Engineer: The target is a DsrE/DsrF-like family protein from Bacillota.

Target sequence: MKVLFHVVELDKWEATLSNARDILQNDDDAVIEVIVMSKAASLFGGYSGYNFEGLFGNPRIRFTIGETALQENNLDKNMLPNGIFIEKSAITKMARLQNEGYAYIRL

Starting nanobody, numbered sequentially: EVQLVESGGGLVQPGRSLTLSCAASGFTVSTDAMGWYRQAPGKQRELVAAIKGDLTLYADSVKGRFTISRDNAKNSIYLQMNSLRPEDTALYYCAAIVERRGAKVYWGQGTQVTVSS

Analyst: All structures and outcomes discussed here are computed predictions, not measurements.

Engineer: The first replacement is A33V, in CDR1, where the binder's alanine rests against the target's Pro59. What happens?

Analyst: The modelled interface deteriorates sharply, and the variant has no reliable pose. Valine adds two methyl groups close to the backbone, and there is probably too little room for them beside the proline ring. Ala33 stays.

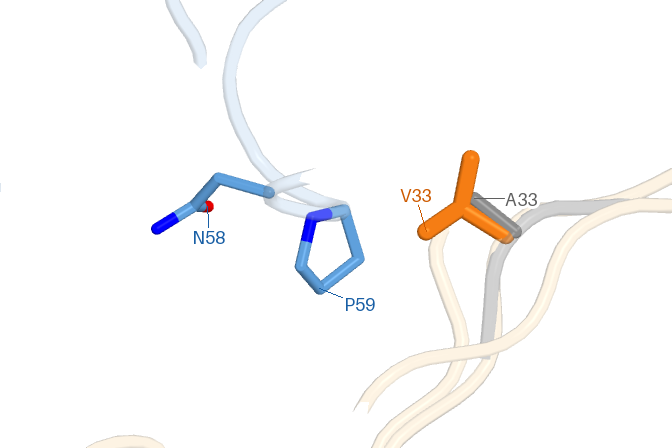
A33V overlaid on the earlier pose, with the old side chain gray, the new one orange and target Asn58 and Pro59 blue. Dashes in these pictures mark polar contacts in a single prediction; the text counts only contacts that most of the models share.

Engineer: In CDR3, Ile97 lies against target Pro59 and Arg60. How does I97V fare?

Analyst: It is predicted to bind more tightly and becomes the incumbent. Valine keeps both contacts, although binder Trp107 loses a hydrogen bond to target Asp29. The same branched shape, one carbon smaller, may fit this target loop more comfortably.

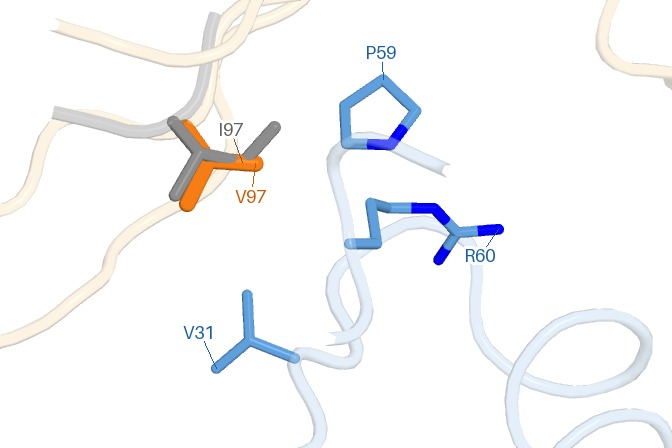
I97V beside target Val31, Pro59 and Arg60.

Engineer: What about V105T? That CDR3 valine touches target Asp29 and Arg60.

Analyst: It is expected to hurt badly, and no dependable binding arrangement emerges. Threonine is nearly the same size but swaps a methyl for a hydroxyl, which suggests that nonpolar packing matters here even though both target neighbours are charged.

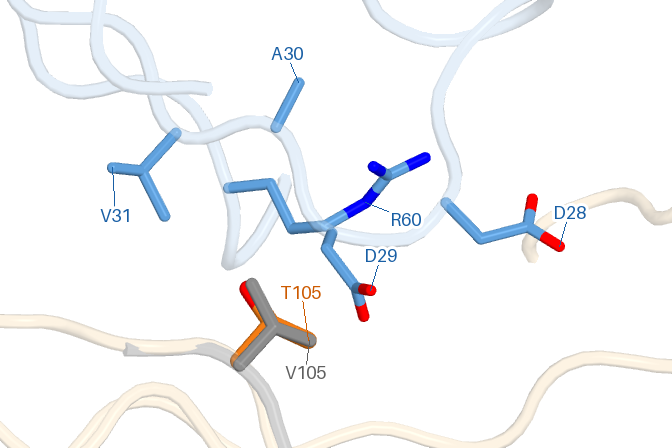
V105T on the earlier pose, with target Asp28, Asp29 and Arg60.

Engineer: And V105H, putting a ring where that valine meets Asp29 and Arg60?

Analyst: Predicted binding is far weaker, with the nanobody's placement uncertain. Histidine is both larger and more polar than valine, and either property could be responsible.

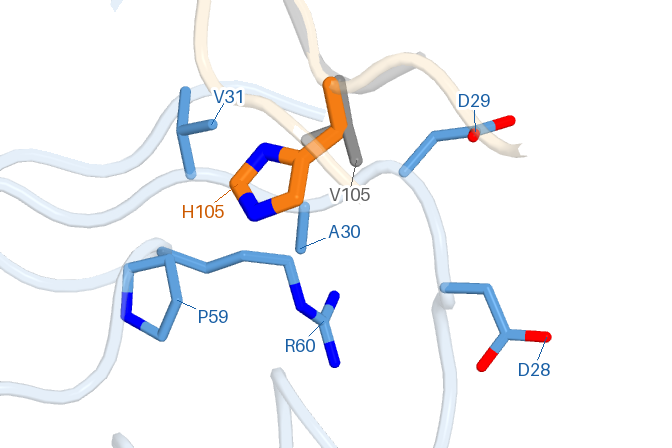
V105H on the earlier pose, near target Asp29, Val31 and Arg60.

Engineer: Lys52 in CDR2 leans on the target's Phe85. What does K52W do?

Analyst: The modelled interface improves, so the incumbent is now I97V+K52W. Tryptophan lies against both Phe85 and Arg62 of the target, and binder Trp107 regains its hydrogen bond to target Asp29. A broad, neutral ring plausibly suits these partners better than lysine, which in the starting design holds a positive charge near the positive Arg62.

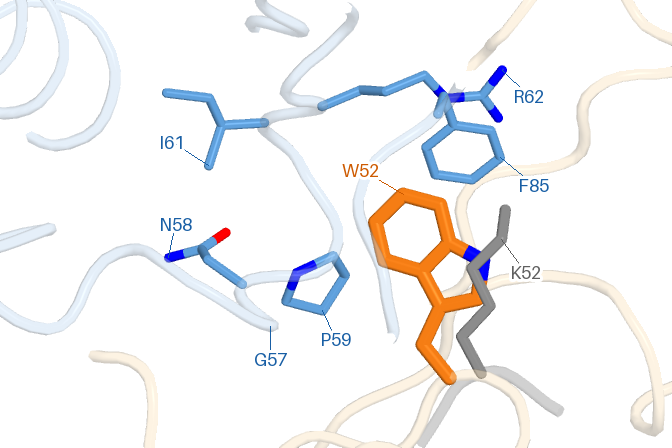
K52W with target Pro59, Arg62 and Phe85.

Engineer: With that tryptophan present, V97I restores isoleucine where valine contacts target Pro59 and Arg60. How does it compare?

Analyst: The variant is predicted to bind much more weakly. Isoleucine touches the same pair, but binder Tyr37 loses its hydrogen bond to target Arg60, and binder Leu57 leaves target Asn58. The extra carbon may nudge the surrounding interface out of alignment.

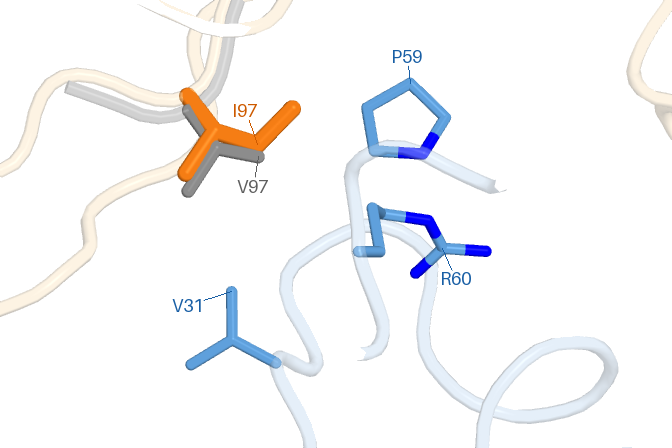
V97I against target Val31, Pro59 and Arg60.

Engineer: V97L offers Pro59 and Arg60 a differently branched side chain in place of that valine. What follows?

Analyst: A large deterioration of the modelled interface. Leucine keeps target Pro59 but trades Arg60 for Val31. In the binder's framework, Tyr37 shifts its hydrogen bond to target Asn58, Gln44 reaches target Gln25, and Arg45 stops packing against target Asp28. Added bulk seems to reseat the nanobody, and the new contacts do not compensate.

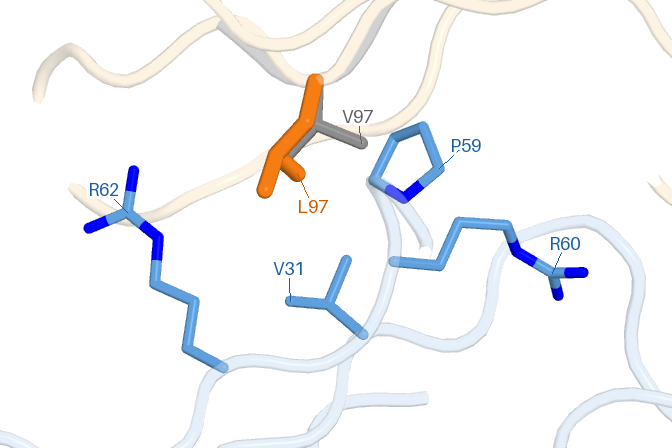
L97's replacement of valine, V97L, among target Val31, Pro59, Arg60 and Arg62.

Engineer: CDR2's Leu57 sits on target Gly57 and Asn58. What is expected of L57Q?

Analyst: It is expected to hurt. Glutamine contacts target Phe56 and Gly57, leaving Asn58, while binder Tyr37 exchanges its hydrogen bond with target Arg60 for one with Asn58. One possible cost is holding a polar amide against the target without a hydrogen-bond partner.

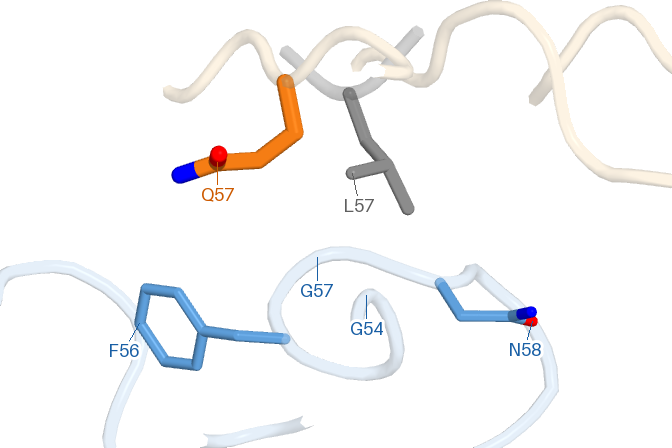
L57Q alongside target Phe56, Gly57 and Asn58.

Engineer: How about V105F, at the binder valine beside target Asp29 and Arg60?

Analyst: The modelled interface deteriorates severely, leaving no trustworthy pose. Phenylalanine is nonpolar, so that property alone is not enough. Together with threonine and histidine, it suggests a site that needs a side chain both compact and nonpolar.

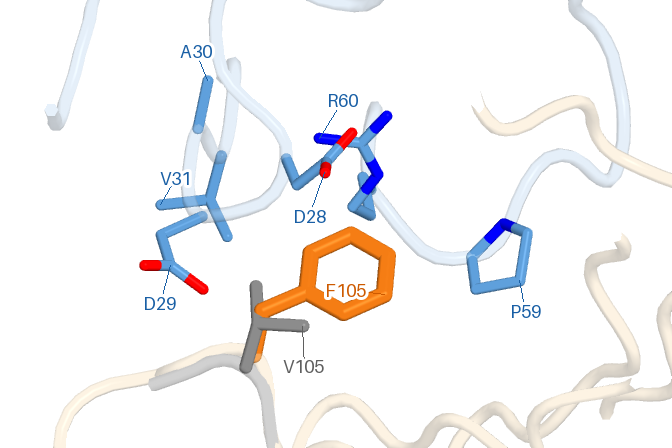
V105F on the earlier pose, beside target Asp29, Pro59 and Arg60.

Engineer: Met34 in CDR1 only grazes target Pro59. Does M34E matter?

Analyst: Yes, it is predicted to bind more weakly. Glutamate has the same marginal contact, so the contacts do not explain this. The position usually points into a nanobody's core, where a charge could unsettle the loop.

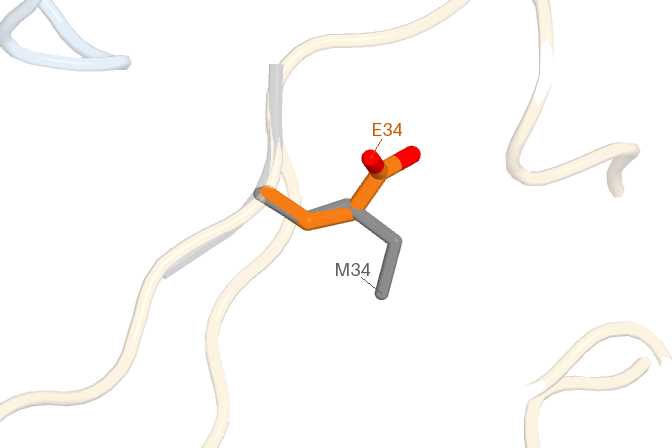
M34E, with no target residue close enough to draw.

Engineer: Leu55 in CDR2 covers target Phe56 and Gly57. What comes of L55H?

Analyst: Much weaker predicted binding. Histidine leaves both residues for target Asn82. Binder Trp52 also loses target Arg62, binder Arg45 no longer packs against target Asp28, and binder Tyr37 switches its hydrogen bond from target Arg60 to Asn58. Leucine's hydrophobic contact may help set the whole nanobody's orientation.

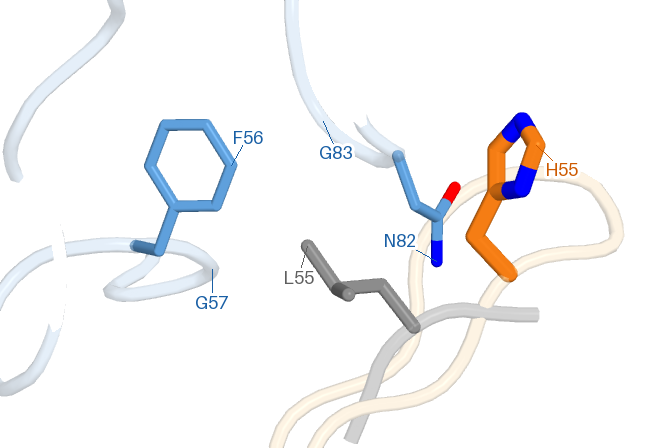
L55H with target Phe56, Gly57, Asn82 and Gly83.

Engineer: And if that leucine on Phe56 and Gly57 becomes an acid, L55E?

Analyst: That is also expected to hurt greatly. Glutamate likewise moves to target Asn82, and binder Trp52 slips from target Arg62 toward Gly57 and Gly83. A carboxylate prefers water and is probably a poor partner for the patch that leucine covers.

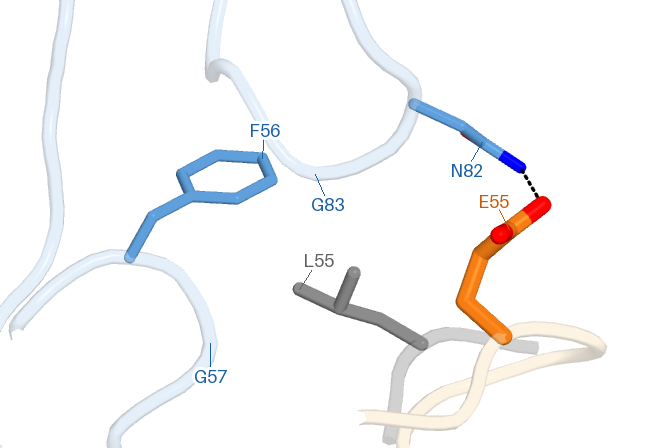
L55E near target Phe56, Gly57, Asn82 and Gly83.

Engineer: L57T shortens the binder side chain touching target Gly57 and Asn58. What is the result?

Analyst: The modelled interface holds about level, and the incumbent keeps Leu57. Threonine retains only target Gly57. Binder Tyr37 switches from target Arg60 to Asn58, binder Trp107 loses its bond to target Asp29, and binder Gln44 meets target Gln25. The Tyr37 switch therefore need not be harmful, and is unlikely to explain the glutamine result alone.

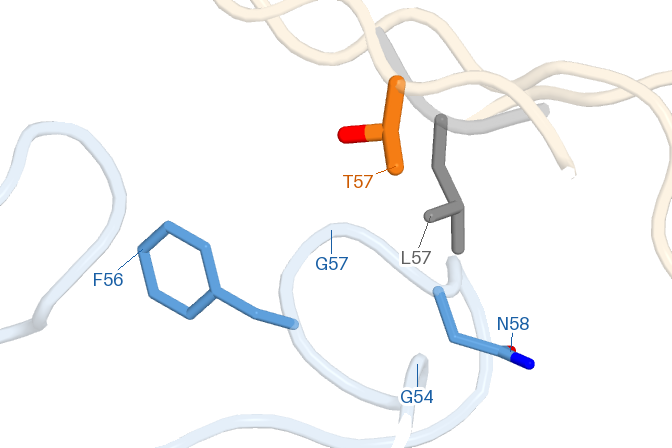
L57T next to target Phe56, Gly57 and Asn58.

Engineer: Ala50 in CDR2 also touches the target's Pro59. How does A50Y do?

Analyst: Binding is predicted to be far weaker, and the complex has no convincing arrangement. As at binder position 33, alanine probably lets the proline approach closely, and a tyrosine ring would obstruct it.

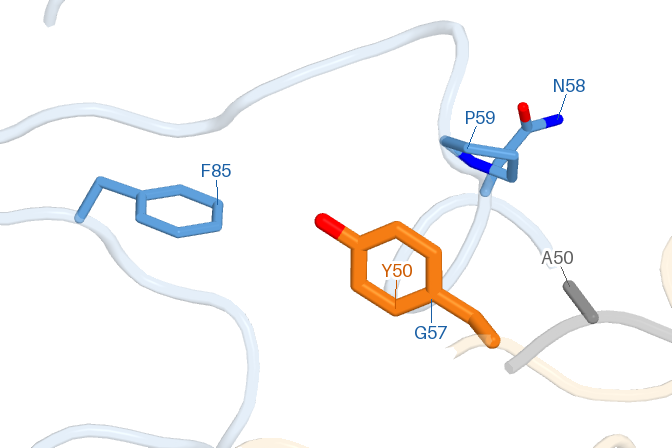
A50Y with target Asn58, Pro59 and Phe85.

Engineer: What does V97W give, at the CDR3 valine on target Pro59 and Arg60?

Analyst: The modelled interface deteriorates drastically. The pose is too uncertain to assign contacts, but crowding would fit the behaviour of isoleucine and leucine here.

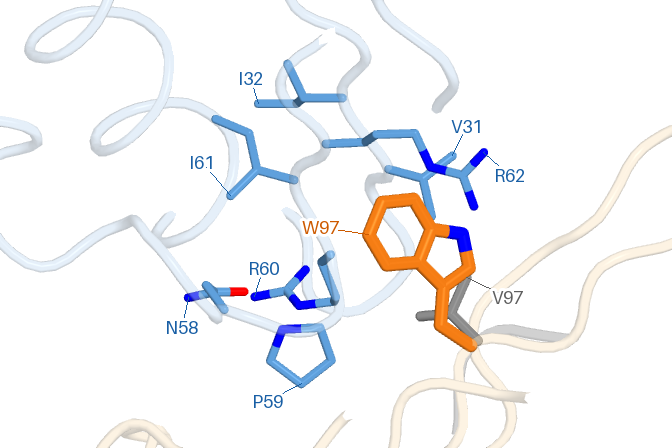
V97W on the earlier pose, among target Val31, Pro59, Arg60 and Arg62.

Engineer: Ala103 in CDR3 just brushes target Val31 and Tyr102. What about A103V?

Analyst: Predicted binding is essentially unchanged, so alanine stays. Valine packs against target Lys2, Val31 and Tyr102, but binder Gly102 loses its backbone hydrogen bond to Lys2. The gain and loss may cancel.

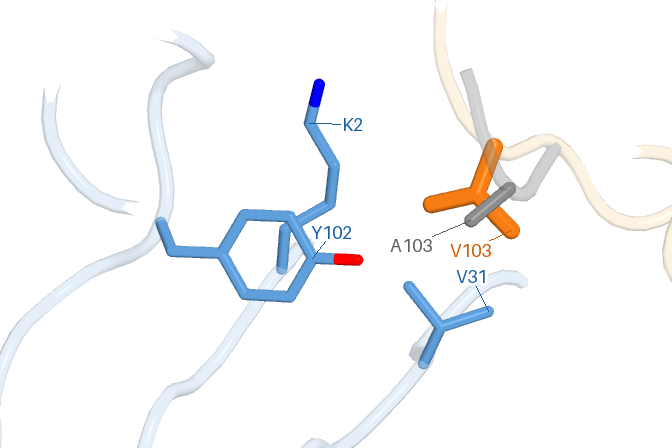
A103V beside target Lys2, Val31 and Tyr102.

Engineer: Arg101, in the same loop, has no lasting contact with the target. What happens with R101G?

Analyst: It is expected to help, and it joins the incumbent. The backbone of Gly101 takes over the hydrogen bond to target Lys2 from binder Gly102, which now bonds to target Glu100. Binder Ala103 settles onto target Val31 and makes a backbone hydrogen bond to target Tyr102. Glycine's flexibility likely lets the loop lie closer, and removing a positive charge near Lys2 may contribute.

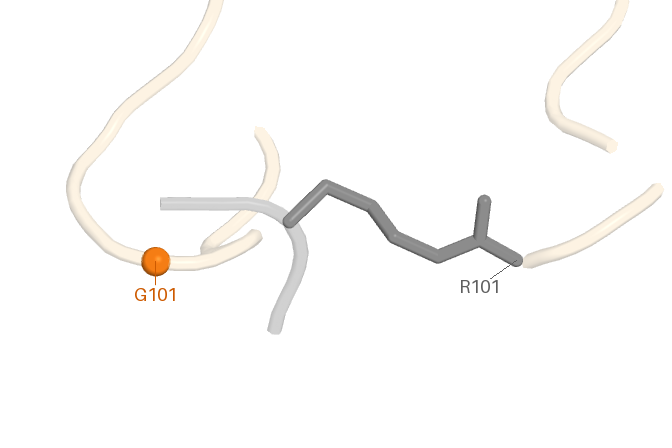
R101G, with the old binder overlaid on the new pose and no target residue close enough to draw.

Engineer: With Gly101 in the loop, how does V97I fare at the valine contacting target Pro59 and Arg60?

Analyst: It is predicted to bind more weakly. Both contacts persist and binder Tyr37 gains packing against Pro59, so the contacts offer no clear cause. The preference for valine nevertheless holds in each background.

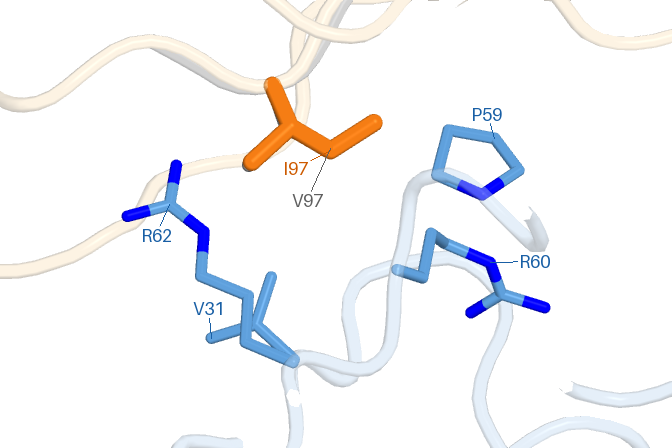
V97I with target Val31, Pro59, Arg60 and Arg62.

Engineer: L55S puts a small polar residue where binder Leu55 meets target Phe56 and Gly57. What is the effect?

Analyst: The modelled interface deteriorates steeply. Serine only skims target Asn82, binder Trp52 loses target Phe85, and binder Leu57 loses target Asn58. Histidine, glutamate and serine differ in size and charge, so their shared problem is probably the missing hydrophobic contact.

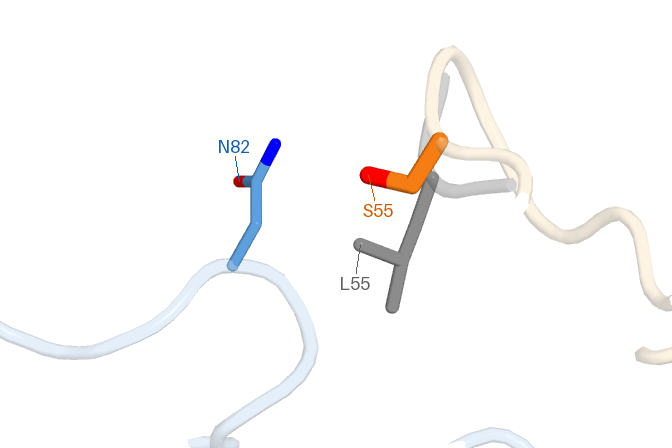
L55S near target Asn82, with the old binder overlaid on the new pose.

Engineer: Which design comes out best overall?

Analyst: I97V+K52W+R101G. It is predicted to bind much more tightly than the start, with moderate confidence in the modelled interface.

Its sequence: EVQLVESGGGLVQPGRSLTLSCAASGFTVSTDAMGWYRQAPGKQRELVAAIWGDLTLYADSVKGRFTISRDNAKNSIYLQMNSLRPEDTALYYCAAVVERGGAKVYWGQGTQVTVSS

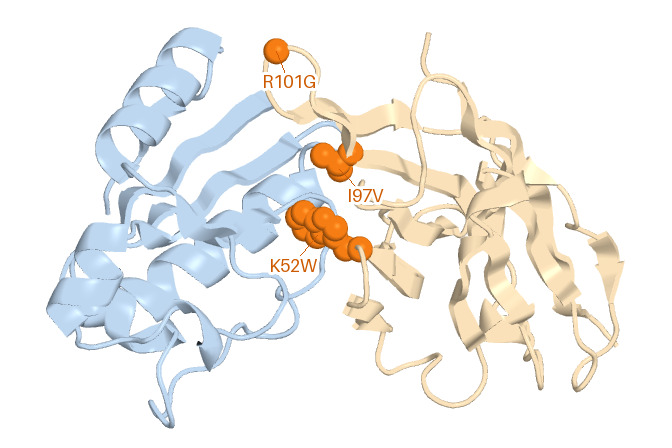
The whole final complex, with the target pale blue, the binder pale orange and side chains that differ from the start as orange spheres.

Engineer: So what does this target want from a binder?

Analyst: The predictions favor compact nonpolar side chains around the target's Pro59 and Arg60: alanine at binder positions 33 and 50, and valine at 97 and 105. In CDR2 they favor tryptophan at 52 against target Arg62 and Phe85, and leucine at 55 against target Phe56 and Gly57, while position 57 accepts leucine or threonine. Glycine at 101 appears to let the CDR3 backbone bond to target Lys2, Glu100 and Tyr102.

The model also has salt bridges from binder Arg45 to target Asp28 and from binder Glu99 to target Arg62, plus hydrogen bonds from binder Tyr37, Gln44 and Trp107, though no variant tests those positions. The predictions argue against extra bulk around the target's proline, polar replacements at binder positions 55 and 105, glutamine at 57 and an acid at 34.